Shaping a nanobody to the surface of Cas6

How can a binder grip a surface that mixes greasy side chains, exposed backbone and positive charge? This site on the CRISPR-associated endoribonuclease Cas6 from Sarcina offers all three, across strands and loops. All structures and outcomes here are model predictions, so experiments might find different effects on binding.

Target sequence: MKKKYYIETKVICFLKQDIARKDANYIIGNSINQSMFLDENLKELHKKSGFKFYSFDSFYPLSDKNGIYNKGSIYMFRLRSLNDNFANSIANILKKFQNEYFNVIAVEKNIRAKRTIESLISLTPIIITEKGSRGIKNDITTSCTPDAILTNLIKKYNSFNDTNISLEDVGEMFLLSQVTSKPLGMNYKGIKLIGLKYNFHIASNSLAQDLAFFAEAIGLGEKTSAIGSGFCHAVYL

Starting nanobody: QVQLVESGGGLVQPGRSLRLSCAASGYKLSLNPVAWYRQAPGKQRELVASIEVTGETNYADSVKGRFTISRDNGKNTVYLQMNSLKPEDTAVYYCNVPDFDYWGQGTQVTVSS

Here is the predicted structure of the unmutated complex.
């Protein structure tokens, strides 16, 4: 993989109303989309089908005991991208962005160099959907297995790098896979998507490390750019 | 099965210090946010402090500057150092891993002259 860094943008928000934790990632995702429509080039990027190659986290610090991020308080979310033009453009637009939910009061960009990754710990649930699978009522049941997660990652990696690696070529990327949450729901367009958090220990070979760095930057699983699922913390050697 | 065991509570005079411990078995505390909550008689359980997977910490306004949350990954233990204790800090203190909804049984802290 030729790209050796990603850009992480911290977005500092003043909340104009209470936001429930279960809705926060959907609201942040929509806010990023709203901000993209303020720039013609980013508006066209949002409209394209295919992978977007950015990811975002939920609000920090944690919500209160009722699962609420409070009106009048300051929170931060992180946005990561492997595309420098996107990262610079979105940061400039977000500096002056507001909507009914929050006012952005500061934006801080950091270059995050590739480092040897011991493990990836997901901070938001990883979403994998099966074709034809449905949850009861507004829920969607997912099959969120390490193999399904790795298959999705390889597909995105191949699209970004114009490569054709297979699951067989990768071998055992995940030396250990630990579920770190019970099933968690994320609200998305009036339905609930179900995901899991994981801790993955990463193999030391070059391909596994390239895939792990890619996942650190763009997230694991589906909907990473839509609702910030699969956002990861890397533990370095 | 995951078990969380709080310890270190007791009866102390105002202005003194206590250190609470939350030890886990069957689960590594470094893999999720960990929070300390407290519940005083007749009141709802409230967040006291939290520590993120990244190591970032957050505190309730009422304890900021007096309490410190920390994690020792080698001992699989999260601590709450409580300095300058006040009678208003009297409560049962609970350790929590929110994403699994795991709770300990709690440890009583009583601050009284």
């Amino acid at each position: 993989m030729k790209k050796k860094y990603y850009i992480e943008t911290k977005v500092i928000c003043f909340l104009k109303q209470d936001i429930a934790r279960k809705d926060a990632n959907y609201i942040i995702g929509n806010s990023i989309n709203q901000s993209m429509f303020l720039d013609e080039n980013l508006k066209e990027l949002h409209k394209k089908s295919g992978f977007k190659f950015y990811s975002f986290d939920s609000f920090y610090p944690l919500s209160d005991k009722n699962g609420i991020y409070n009106k009048g308080s300051i929170y931060m979310f992180r946005l990561r991208s492997l595309n420098d033009n996107f990262a610079n453009s979105i940061a400039n637009i977000l500096k002056k962005f507001q909507n009914e939910y929050f006012n952005v009061i500061a934006v801080e960009k950091n270059i995050r160099a590739k480092r040897t990754i011991e493990s990836l710990i997901s901070l938001t649930p990883i979403i994998i959907t099966e074709k034809g699978s449905r949850g009861i009522k507004n829920d969607i049941t997912t099959s969120c297995t390490p193999d399904a997660i790795l298959t999705n990652l390889i597909k995105k990696y191949n699209s970004f790098n114009d490569t054709n690696i297979s699951l067989e070529d990768v071998g055992e990327m995940f030396l250990l896979s630990q579920v770190t949450s019970k099933p968690l729901g994320m609200n998305y367009k009036g339905i609930k998507l179900i995901g899991l958090k994981y801790n993955f220990h990463i193999a030391s070979n070059s391909l596994a490390q390239d895939l792990a760095f890619f996942a650190e930057a763009i997230g694991l699983g589906e909907k990473t750019s839509a609702i910030g699922s699969g956002f990861c913390h890397a533990v370095y050697l | 099965q995951v078990q969380l065991v709080e310890s270190g509570g007791g009866l102390v005079q105002p202005g003194r210090s206590l250190r609470l411990s939350c030890a886990a078995s069957g689960y590594k505390l470094s893999l999720n946010p960990v929070a300390w909550y407290r519940q005083a008689p007749g009141k709802q359980r409230e967040l006291v402090a939290s520590i993120e997977v990244t190591g970032e910490t957050n505190y309730a306004d009422s304890v900021k500057g007096r309490f410190t949350i920390s994690r020792d990954n080698g001992k699989n233990t999260v601590y709450l150092q409580m300095n300058s204790l006040k009678p208003e800090d009297t409560a049962v203190y609970y350790c929590n891993v929110p994403d699994f909804d795991y709770w300990g049984q709690g440890t009583q802290v009583t601050v009284s002259s």

Numbering runs sequentially along each chain, with no antibody scheme. Each variant is built on and compared with the incumbent, the best design so far.

Q: What does T57V do in the binder's CDR2?

A: The predicted ranking hardly moves, and the starting design stays. Thr57 and Val57 both hydrogen-bond to target Tyr60 through their backbone, so the threonine hydroxyl appears dispensable. A new salt bridge from binder Asp99 to target Arg21 brings no net gain.

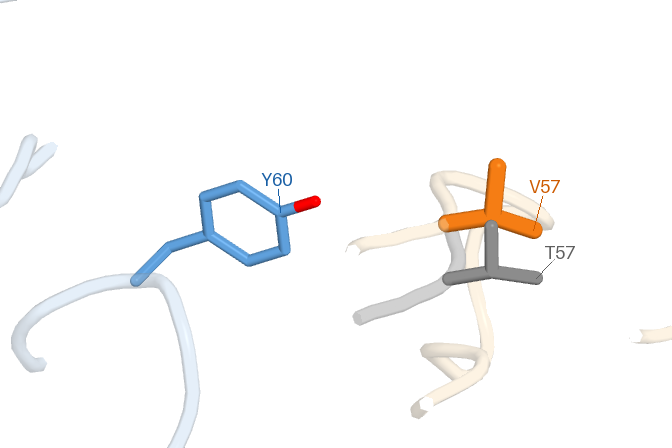
T57V beside target Tyr60, with the old side chain gray, the new one orange and target residues blue. Dashes in these pictures mark polar contacts in a single prediction; the text counts only contacts that most of the models share.

Q: And T57W, at the same position?

A: This variant is a better predicted binder and becomes the incumbent. Yet Trp57 has no steady contact with the target: the backbone bond to Tyr60 goes, as does binder Glu56's packing on that tyrosine. The contacts do not explain the gain.

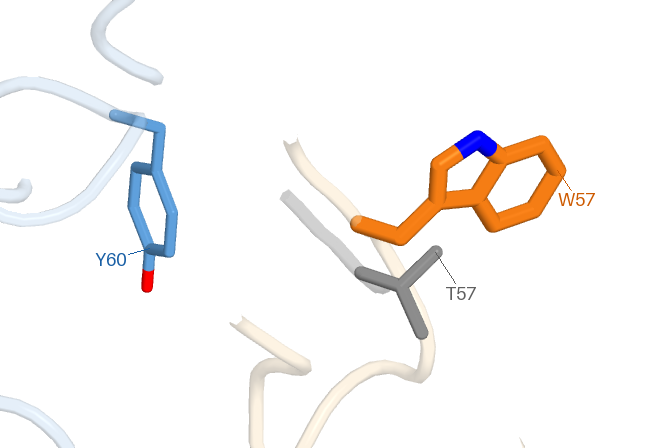
T57W, shown with target Tyr60.

Q: What comes of pairing T54D in CDR2 with D99F in CDR3?

A: The pair ranks far lower and is dropped. In the incumbent, Thr54 packs on target His233, while Asp99 forms a salt bridge with target Lys197 and a backbone bond with Lys182. The variant cannot be placed with confidence. Phenylalanine cannot supply that salt bridge, but either swap could be responsible.

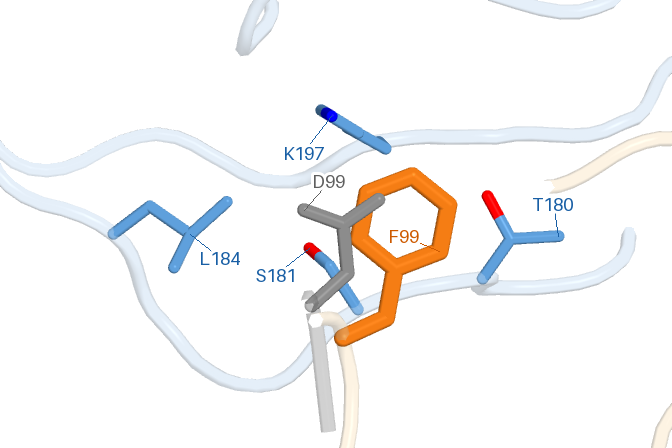
D99F laid onto the incumbent's pose, with target Thr180, Ser181, Leu184 and Lys197.

Q: How does P33I fare in CDR1?

A: It comes out ahead in the prediction and is kept. Both side chains pack on target Leu62, but branched isoleucine may fit it better, or leave the loop freer than proline does. Binder Pro98 now meets Leu62 while Ser50 and Glu52 lose that packing, and Glu56 and Trp57 regain their contacts with target Tyr60.

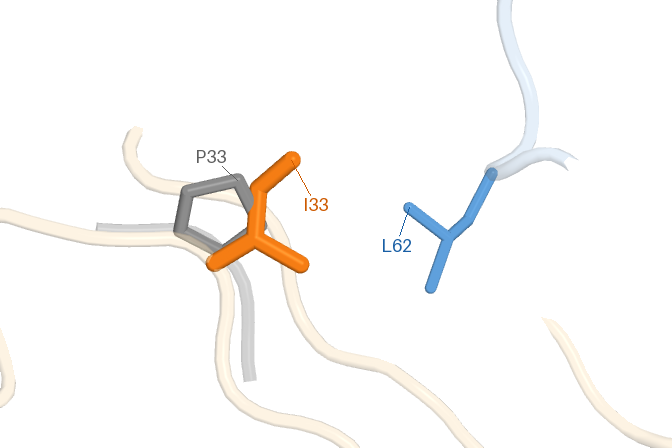
P33I next to target Leu62.

Q: What happens with F100Q in CDR3?

A: The variant ranks worse, so Phe100 stays. The ring lies against target Thr180, Ser181 and Lys182. Glutamine gives up the packing on Lys182 and hydrogen-bonds to the backbone of Thr180 and Lys182. Such bonds must compete with water, and may not repay the loss of a broad nonpolar face.

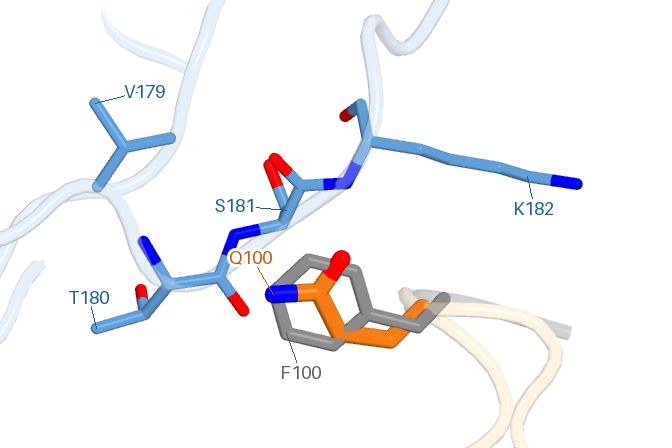
F100Q alongside target Val179, Thr180, Ser181 and Lys182.

Q: What about F100D?

A: It is a much poorer predicted binder and is discarded. Asp100 hydrogen-bonds to target Lys182 but no longer packs on Thr180. Next door, binder Asp99 loses its backbone bond to Lys182 and its packing on Ser181 and Lys197. A short, charged side chain seems to unsettle this stretch of CDR3, despite the lysines nearby.

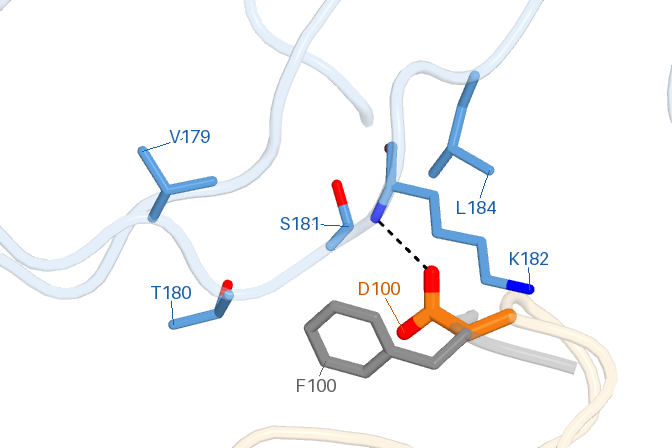
F100D among target Val179, Thr180, Ser181, Lys182 and Leu184.

Q: Where does L31F, in CDR1, leave the design?

A: Far behind in the prediction, so Leu31 is retained. Leucine packs on target Ile121, Thr180 and Asn199, whereas phenylalanine misses Ile121. Binder Asn32 and Asp99 also lose their bonds to the target backbone, although Tyr27 gains one. The flat ring probably fits this hollow poorly and disturbs its neighbours.

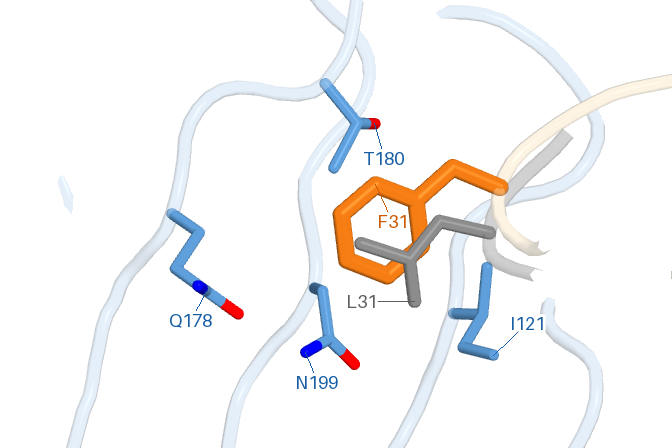
L31F with target Ile121, Gln178, Thr180 and Asn199.

Q: What follows from E52S in CDR2?

A: The variant ranks much worse and is set aside. Glu52 packs on target Tyr60, which serine only grazes. The pose shifts, separating binder Tyr37 from target Lys65 and binder Pro98 from target Leu62. Glutamate's reach may help hold the nanobody in position.

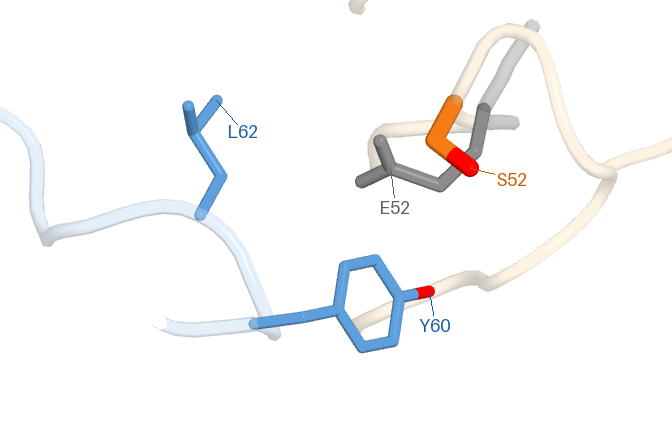
E52S near target Tyr60 and Leu62.

Q: How do S50M in CDR2 and F100I in CDR3 perform together?

A: They rank far lower, and neither is kept. In the incumbent, Ser50 only brushes target Leu62, while Phe100 rests on Thr180, Ser181 and Lys182. No reliable pose emerges for the variant. Methionine might crowd its site, or isoleucine might be a poor substitute for the ring; the pair cannot tell us which.

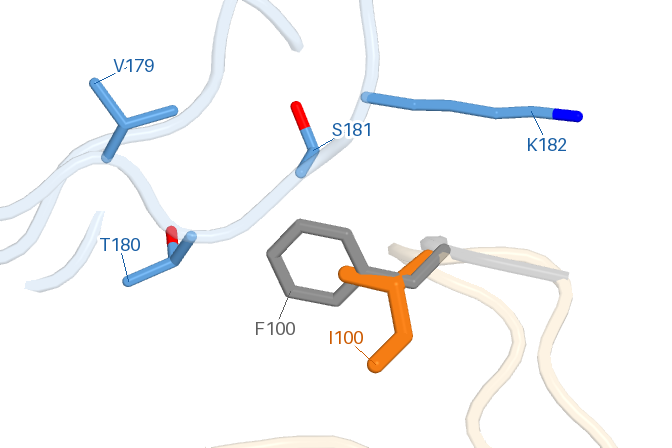
F100I laid onto the incumbent's pose, with target Val179, Thr180, Ser181 and Lys182.

Q: What is the effect of V53F in CDR2?

A: Predicted binding is much poorer, and the incumbent stands. Val53 nestles against target Ile121, Leu123 and His233. With phenylalanine there, the model finds no convincing placement. The patch is largely nonpolar, so size or shape is the likely obstacle.

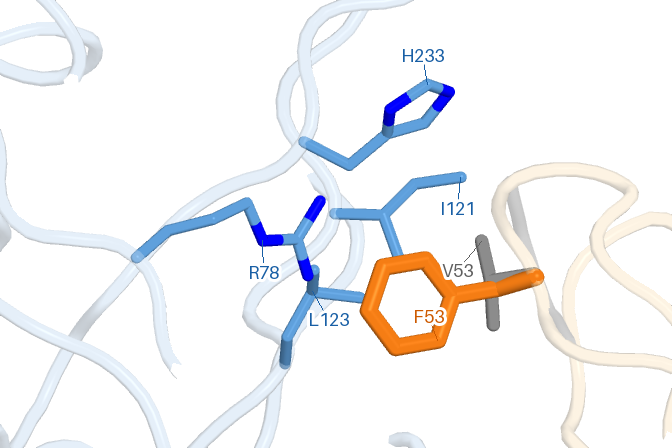
V53F laid onto the incumbent's pose, with target Arg78, Ile121, Leu123 and His233.

Q: What if I33P is combined with F100L?

A: This variant comes out behind in the prediction and is not adopted. Pro33 makes only glancing contact with target Leu62, where isoleucine packed, and binder Pro98 loses Leu62 too. Leu100 keeps target Thr180 and Ser181 but not Lys182. Undoing P33I probably contributes, given that swap's earlier gain, but leucine's share is unknown.

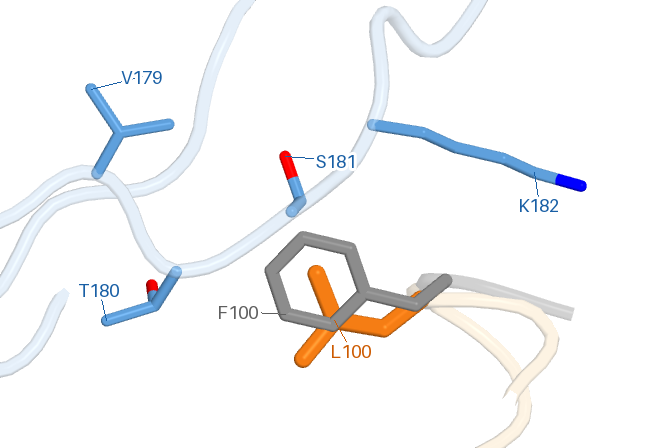
F100L beside target Val179, Thr180, Ser181 and Lys182.

Q: How does the design respond to D99E in CDR3?

A: It ranks far worse, so Asp99 remains. Glutamate preserves the salt bridge to target Lys197 but loses the backbone bond with Lys182 and the packing on Ser181. Binder Asn32 and Phe100 also let go of target Thr180. Charge alone seems insufficient: the extra methylene may push the loop out of place.

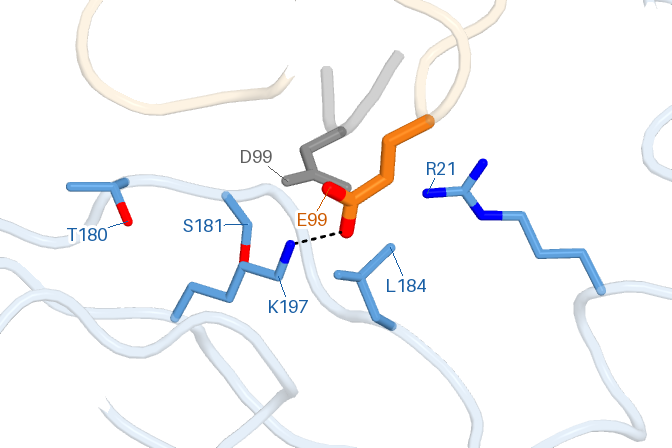
D99E with target Arg21, Thr180, Ser181, Leu184 and Lys197.

Q: What do A35Q in CDR1 and W57V in CDR2 do together?

A: The variant ranks higher, and both swaps are carried forward. Ala35 just skims target Leu62, and Gln35 skims Leu62 and Ser63. Val57 keeps tryptophan's backbone bond to target Tyr60. The new contacts lie in the framework, where Tyr37 hydrogen-bonds to the backbone of target Lys65 and Leu47 packs on target Asp64. Closer seating on that loop may account for the gain, but neither swap can be credited alone.

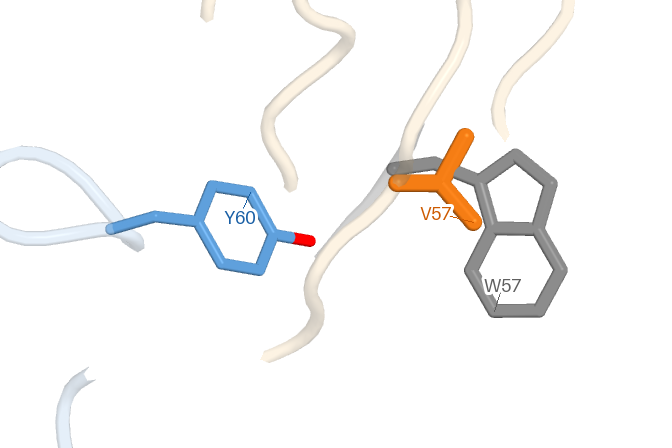
W57V beside target Tyr60.

Q: What does V53Y do?

A: It falls far behind in the prediction, and Val53 stays. Valine's packing on target Ile121, Leu123 and His233 gives way to a complex with no dependable pose. Tyrosine and phenylalanine fare alike, which points to ring bulk more than to the hydroxyl.

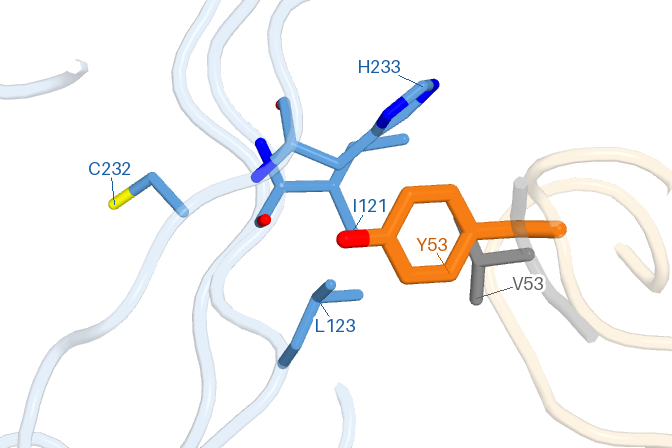
V53Y laid onto the incumbent's pose, with target Ile121, Leu123, Cys232 and His233.

The best design overall differs from the start by P33I, A35Q and T57V. It is a far better predicted binder, with a confidently modelled interface.

Final nanobody: QVQLVESGGGLVQPGRSLRLSCAASGYKLSLNIVQWYRQAPGKQRELVASIEVTGEVNYADSVKGRFTISRDNGKNTVYLQMNSLKPEDTAVYYCNVPDFDYWGQGTQVTVSS

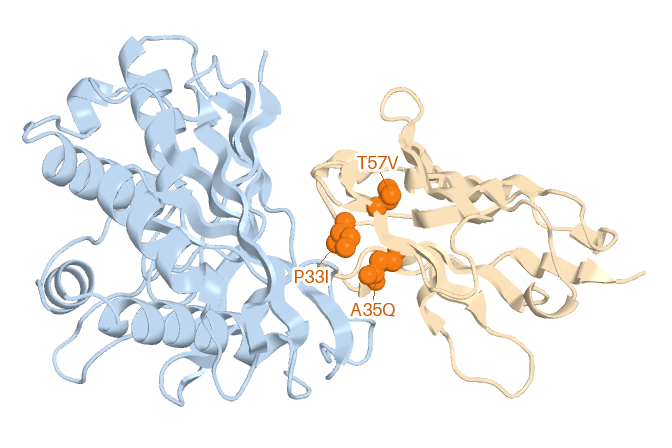
The whole final complex, with the target pale blue, the binder pale orange and side chains that differ from the start as orange spheres.

What does this target want? Around target Ile121, the predictions favor aliphatic side chains of modest size, binder Leu31 and Val53, and disfavor aromatic rings at either position. Along target Thr180 to Lys182, they favor the ring of binder Phe100 over polar replacements, beside a short acid, Asp99, that bonds to the backbone while pairing with target Lys197. Lengthening that acid is costly.

On the target loop from Tyr60 to Lys65, the predictions favor a branched hydrophobe at binder position 33 against Leu62, and the reach of Glu52 toward Tyr60 over a short serine. Framework Tyr37, Arg45, Leu47 and Trp103 meet the loop's far end. Position 57 bonds through its backbone and tolerates varied side chains. Throughout, the modelled interface favors close fit, and extra hydrogen bonds do not reliably make up for lost packing.